Interviewer: What is the starting design, and how does it sit on its target?

Designer: It is a helical minibinder of 94 residues, set against a DUF1488 domain-containing protein from Parashewanella, and it has no convincing placement there. Every structure and outcome discussed here comes from computational prediction rather than measurement.

Interviewer: Here is the target, which may be one domain of that protein: MNQSVIFTDSLEFNTKQNTIKFTAQSMGVDIPCYISTKQLSALLNEKVEPEKAMEVAESFRFDIEEHFEEKIDAEEFDENGAVFY

And here is the starting binder: SRIEELARQVVEAESDPERREALIQLFDELLERLREAKANYNAPSASPADKERYKAQVASANKILLEIQRFINQGASQEAYEELYEAVRAFLAL

Round one puts alanine in place of the binder's Asn42, phenylalanine in place of Val58 and isoleucine in place of Leu66. What happens?

Designer: The predicted effect is negative. Position 42 is in the second helix and the others are in the third. Neither version docks reliably, so contacts cannot explain the decline.

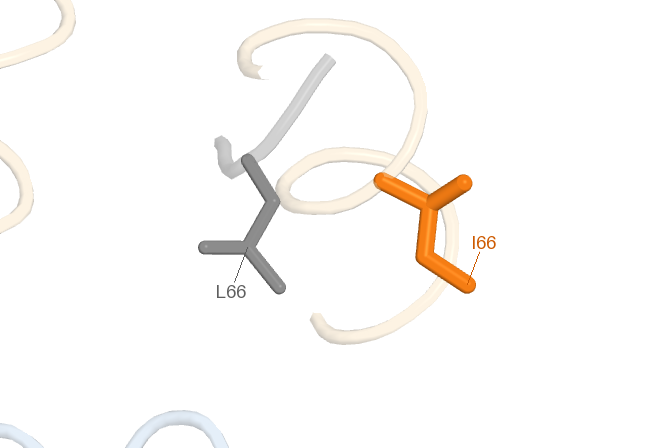
Isoleucine in place of Leu66, with no target residue near enough to draw; close-ups show old side chains in gray, new ones in orange and target residues in blue. In every panel, a dashed line is a polar contact in that particular model; a bond that most other predictions lack is treated as absent in the text.

Interviewer: What about alanine in place of Ile24 and tyrosine in place of Lys55?

Designer: That pair is predicted to be damaging. It trims a hydrophobic side chain in the second helix and removes a charge from the third, but the placement remains too uncertain to say which matters.

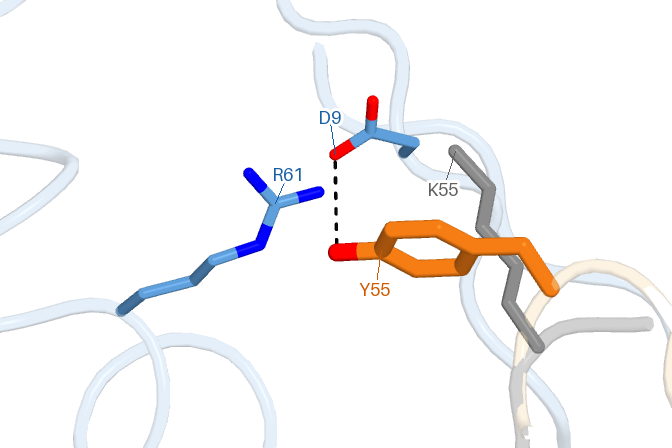
Tyrosine in place of Lys55, with the target's Asp9 and Arg61.

Interviewer: And isoleucine in place of Phe27?

Designer: Again the predicted effect is negative. A branched side chain replaces a flat ring in the second helix, with no dependable interface before or after.

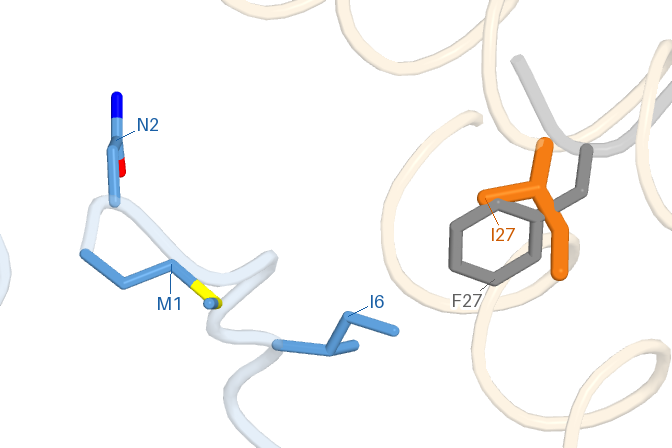
Isoleucine in place of Phe27, with the target's Met1, Asn2 and Ile6.

Interviewer: Round four has tryptophan in place of Tyr41, and phenylalanine in place of both Lys55 and Val58.

Designer: Together they are predicted to be damaging. Extra aromatic bulk on the second and third helices does not settle the binder, so the starting sequence remains the working design.

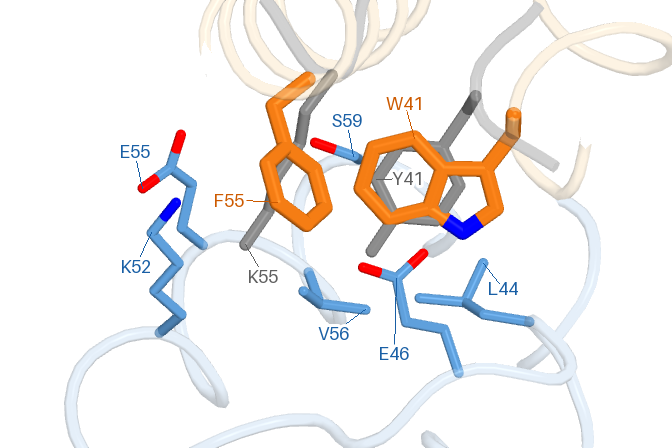
Phenylalanine in place of Lys55 and tryptophan in place of Tyr41, with target residues including Leu44, Val56 and Ser59.

Interviewer: How does leucine in place of Asn73 fare?

Designer: It is predicted to be advantageous, and becomes part of the working design. The binder now takes a defined position, with Leu73, in the third helix, resting against Met27 in a target loop. Methionine is nonpolar, so leucine probably makes a better neighbour for it than a polar amide does.

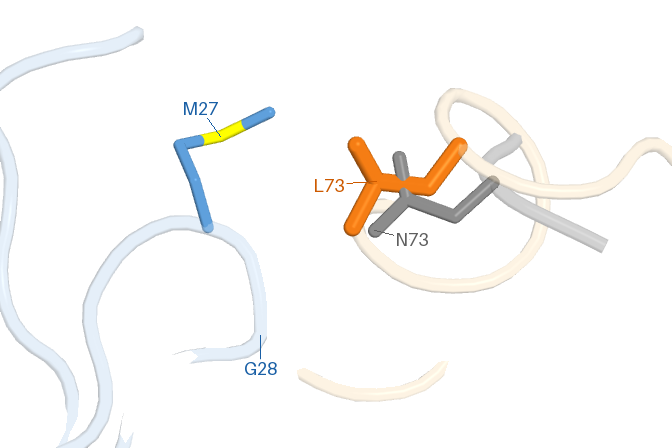
Leucine in place of Asn73, with the target's Met27 and Gly28.

Interviewer: Then leucine in place of Ile68?

Designer: This is predicted to be tolerated, with essentially no change. Neither side chain at this third-helix position keeps hold of the target. The binder's Gln69 gains a hydrogen bond to the target's Gln25, but without overall benefit, and Ile68 stays.

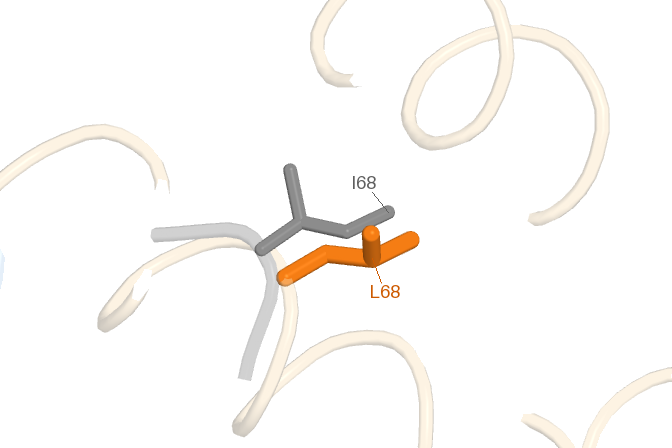
Leucine in place of Ile68, with no target residue near enough to draw.

Interviewer: Round seven has tyrosine in place of Leu34 and isoleucine in place of Leu65.

Designer: The predicted effect is strongly negative. Leu34, in the second helix, has no lasting target contact, while Leu65, in the third, lies against the target's Ile6. The variant no longer docks reliably. Branching nearer the backbone may spoil the fit at 65, though the tyrosine could equally be responsible.

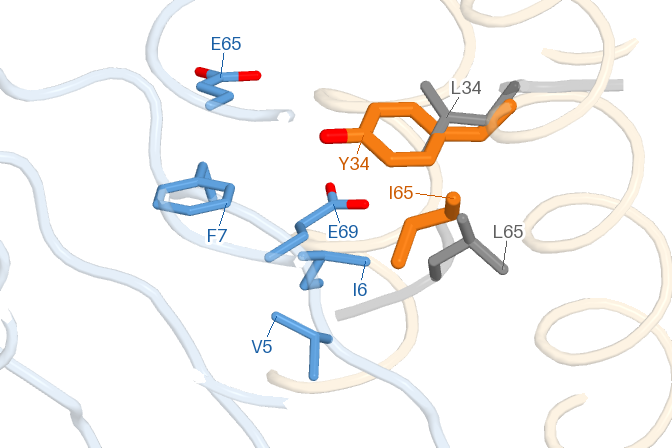
Tyrosine in place of Leu34 and isoleucine in place of Leu65, with target residues including Ile6, Phe7 and Glu65.

Interviewer: What of valine in place of Leu31, with tyrosine in place of Leu65?

Designer: These are predicted to be very damaging. In the working design, Leu31 on the second helix grazes the target's Ser4 and Ile6, and Leu65 covers that same isoleucine. Shortening one and enlarging the other may upset a shared packing surface, and the placement becomes uncertain.

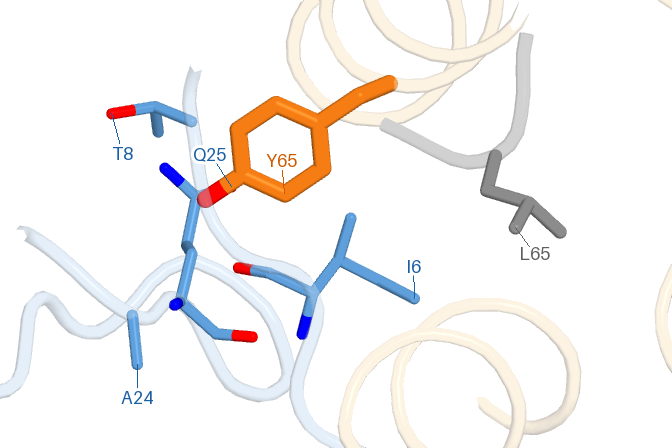
Tyrosine in place of Leu65, overlaid on the earlier pose with the target's Ile6, Thr8, Ala24 and Gln25.

Interviewer: Round nine is glutamine in place of Asn42.

Designer: Its predicted effect is strongly negative. Asn42 hydrogen bonds to Asp63 on a target helix, whereas the variant has no settled position. Glutamine carries the same amide one carbon farther out, which may not suit the spacing in this particular design.

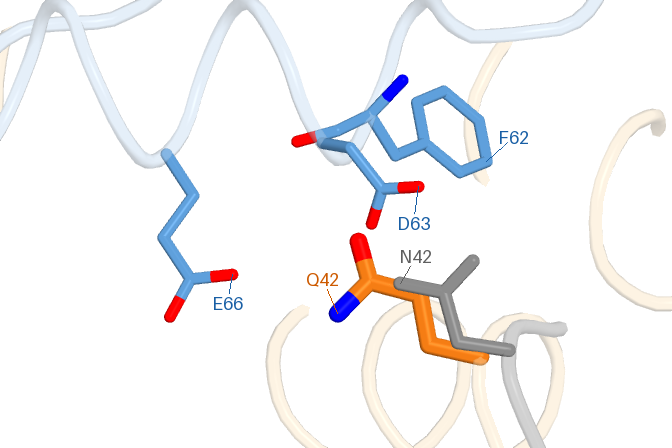
Glutamine in place of Asn42, overlaid on the earlier pose with the target's Phe62, Asp63 and Glu66.

Interviewer: And tryptophan in place of Asn62, with phenylalanine in place of Leu65?

Designer: The pair is predicted to be highly damaging. Both third-helix residues normally touch the target's Ile6, and Asn62 also hydrogen bonds to the backbone of the target's Phe7. Two large rings may crowd that loop, and no reliable interface remains.

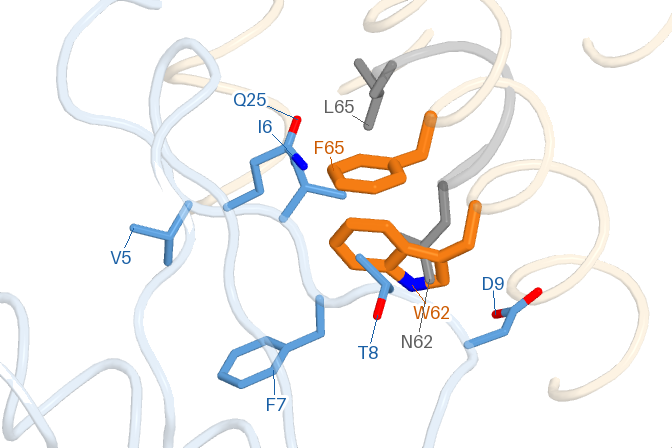
Tryptophan in place of Asn62 and phenylalanine in place of Leu65, overlaid on the earlier pose with the target's Val5 through Asp9 and Gln25.

Interviewer: Next come leucine in place of Phe27, histidine in place of Asn62 and tyrosine in place of Leu66.

Designer: The predicted effect is sharply negative. Phe27 lies against the target's Met1, Ser4 and Ile6, and Leu66 against its Ile6, Thr8 and Gln25. Counting Asn62, three neighbours of that isoleucine change at once, so the loss of a defined placement cannot be pinned on one.

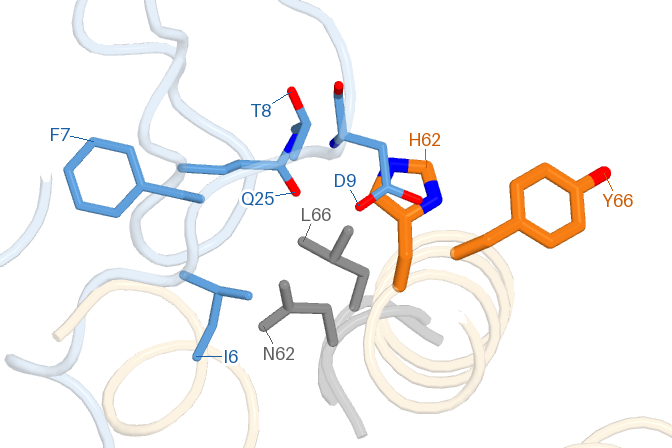
Histidine in place of Asn62 and tyrosine in place of Leu66, overlaid on the earlier pose with the target's Ile6 through Asp9 and Gln25.

Interviewer: What about phenylalanine in place of Tyr41?

Designer: Here it is predicted to be very damaging. Tyr41 sits against the target's Phe62, and removing just its hydroxyl leaves the binder without a dependable position. The contacts do not explain this, since the ring survives and the hydroxyl has no evident target partner.

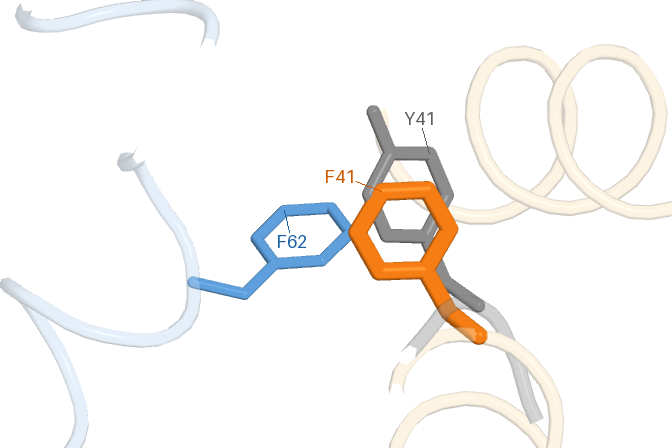
Phenylalanine in place of Tyr41, overlaid on the earlier pose with the target's Phe62.

Interviewer: Round thirteen puts tyrosine in place of Phe27.

Designer: The predicted effect is positive, and the working design takes it. The ring keeps the target's Met1, trades Ser4 and Ile6 for Gln3, and adds a hydrogen bond to the Gln3 backbone. The binder's Asp28 and Gln69 gain hydrogen bonds to the backbone of the target's Asn2 and Ser4, respectively, while Leu31 settles against Gln3. The hydroxyl plausibly helps secure the target's N-terminal stretch, where no sheet satisfies the backbone's polar groups.

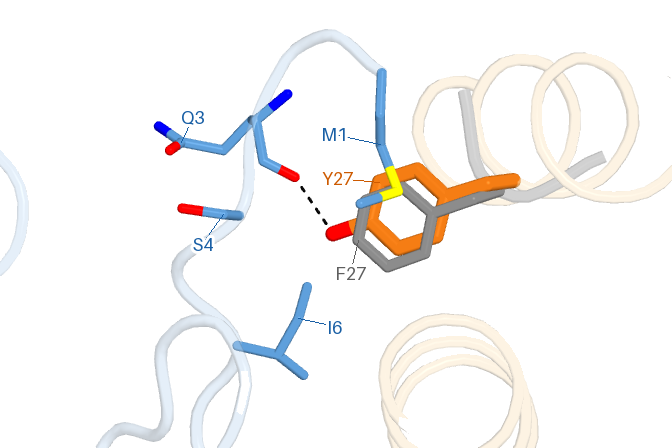
Tyrosine in place of Phe27, with the target's Met1, Gln3, Ser4 and Ile6.

Interviewer: How about phenylalanine in place of Lys38 and isoleucine in place of Leu73?

Designer: That is predicted to be severely damaging. Lys38, in the second helix, lies along the target's Phe62 and forms salt bridges with its Glu65 and Glu69, which phenylalanine cannot do. Lost charge pairing is a plausible reason the docking becomes unreliable, but the side chain facing the target's Met27 changes shape too.

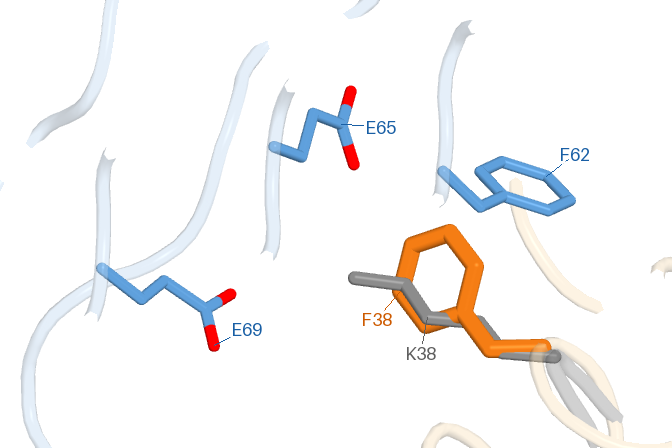
Phenylalanine in place of Lys38, overlaid on the earlier pose with the target's Phe62, Glu65 and Glu69.

Interviewer: Round fifteen returns to glutamine in place of Asn42.

Designer: This time it is predicted to be advantageous, and it is kept. With Tyr27 present, Asn42 only brushes the target's Asp63, while glutamine hydrogen bonds to it. The tyrosine may have shifted the binder enough for the longer reach to help. A substitution's worth can depend on residues far along the chain.

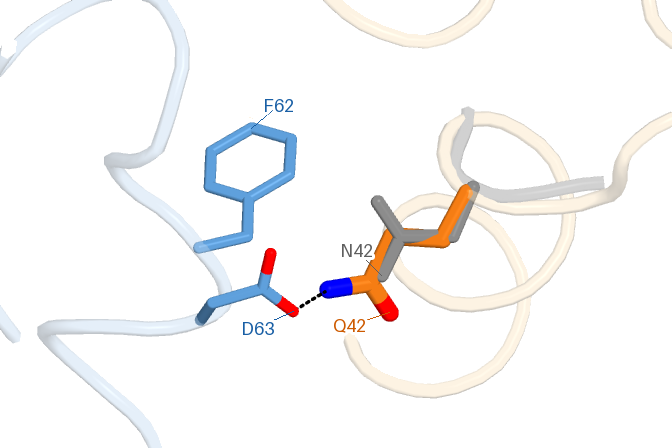
Glutamine in place of Asn42, with the target's Phe62 and Asp63.

Interviewer: Then phenylalanine in place of Tyr27, glutamine in place of Lys63 and arginine in place of Glu86?

Designer: The predicted effect is strongly negative. Lys63, in the third helix, only skims the target's Asp9, and Glu86, in the fourth, has no steady partner. Phenylalanine cannot make the tyrosine's bond to the target's Gln3. The binder's placement becomes uncertain, echoing round nine, which also combined Phe27 with Gln42, though the two charge changes may contribute.

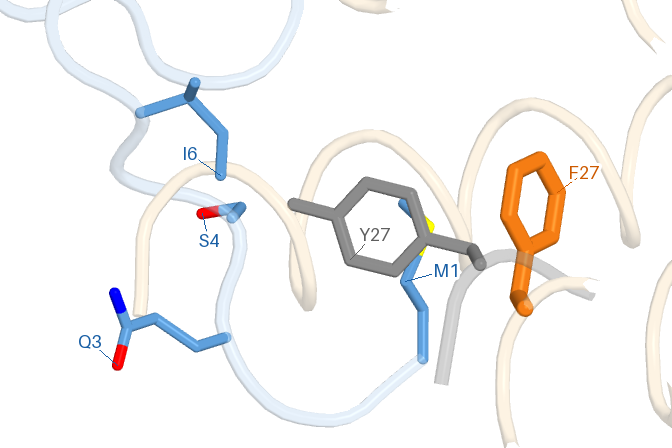
Phenylalanine in place of Tyr27, overlaid on the earlier pose with the target's Met1, Gln3, Ser4 and Ile6.

Interviewer: What does alanine in place of Asn62 do?

Designer: It is predicted to be tolerated, leaving things about level, and is not adopted. Alanine only grazes the target's Ile6 and Phe7, giving up the backbone hydrogen bond. The binder's Tyr27 and Leu31 move from the target's Gln3 to its Ser4. The asparagine's bond therefore looks dispensable.

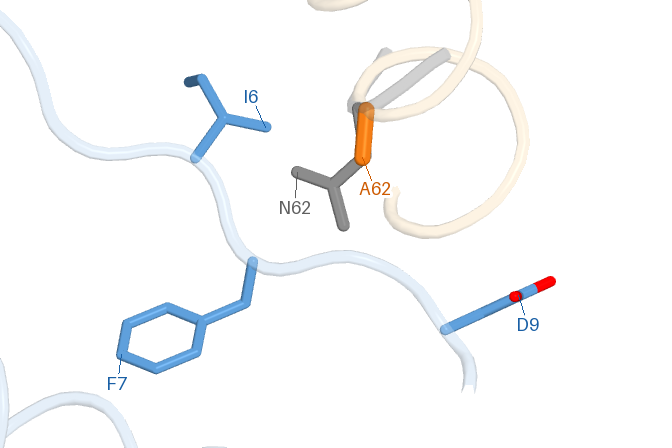
Alanine in place of Asn62, with the target's Ile6, Phe7 and Asp9.

Interviewer: Round eighteen has leucine in place of Ala61 and tryptophan in place of Ile72.

Designer: Their predicted effect is positive, and both third-helix substitutions join the working design. Ile72 touches the target's Met1, whereas tryptophan lies against its Met27, a good partner for a broad ring. Meanwhile Tyr27 stops packing against Met1 and Gln3, and Asp28 loses its bond to the target's Asn2. Position 61 has no steady target contact either way, but leucine could act within the binder, so the credit cannot be divided.

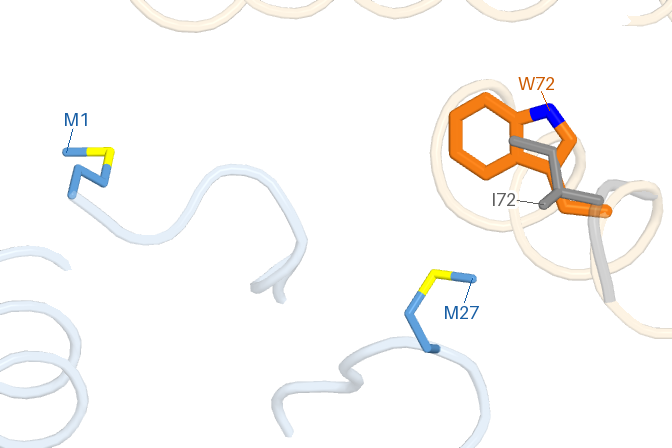
Tryptophan in place of Ile72, with the target's Met1 and Met27.

Interviewer: And phenylalanine in place of Tyr41, with alanine in place of both Val58 and Asn62?

Designer: The combination is predicted to be advantageous, and all three are carried forward. Positions 41 and 58 still touch the target's Phe62, and Gln42 now joins them. Ala62 only brushes the target's Ile6 and Phe7, and the binder's Lys63 loses a salt bridge with the target's Asp9. Smaller side chains may let the helices settle around the target's ring. Yet Phe41 alone is damaging in an earlier background and Ala62 alone is neutral, so no single substitution earns the credit.

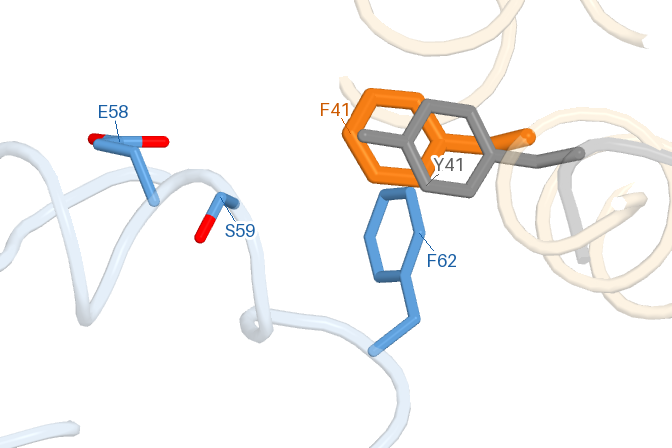
Phenylalanine in place of Tyr41, with the target's Glu58, Ser59 and Phe62.

Interviewer: Which design comes out best overall?

Designer: That one, which is predicted to be far better than the start and has a confidently modelled interface. It carries Tyr27, Phe41, Gln42, Ala58, Leu61, Ala62, Trp72 and Leu73.

Its sequence is: SRIEELARQVVEAESDPERREALIQLYDELLERLREAKANFQAPSASPADKERYKAQAASLAKILLEIQRFWLQGASQEAYEELYEAVRAFLAL

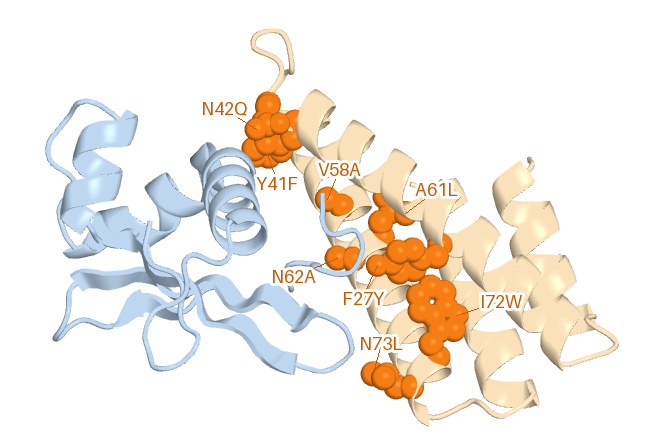
The whole final complex, with the target in pale blue, the binder in pale orange and side chains that differ from the start as orange spheres.

Interviewer: So what does this target want from a binder?

Designer: The predictions favor covering three nonpolar spots with the second and third helices. The target's Met27 takes large hydrophobic partners, Trp72 and Leu73. Its Ile6 takes Leu65 and Leu66, the latter also reaching Gln25. Its Phe62 is surrounded by the ring of Phe41, the small Ala58, and the long side chains of Lys38 and Gln42.

Around those spots, they favor matched polar partners. Lys38 pairs with the target's Glu65 and Glu69, Lys55 with its Glu58, and Gln42 with its Asp63. Tyr27 bonds to the backbone of the target's Gln3, which Leu31 also touches, and Gln69 bonds to the backbone of its Ser4 and Met27.

They disfavor rings at binder positions 62, 65 and 66, isoleucine at 65 and removing the charge at 38, although all that evidence comes from combined substitutions. Gln42 and Phe41 are favored only in the later backgrounds containing Tyr27, so avoid transferring either without its supporting residues.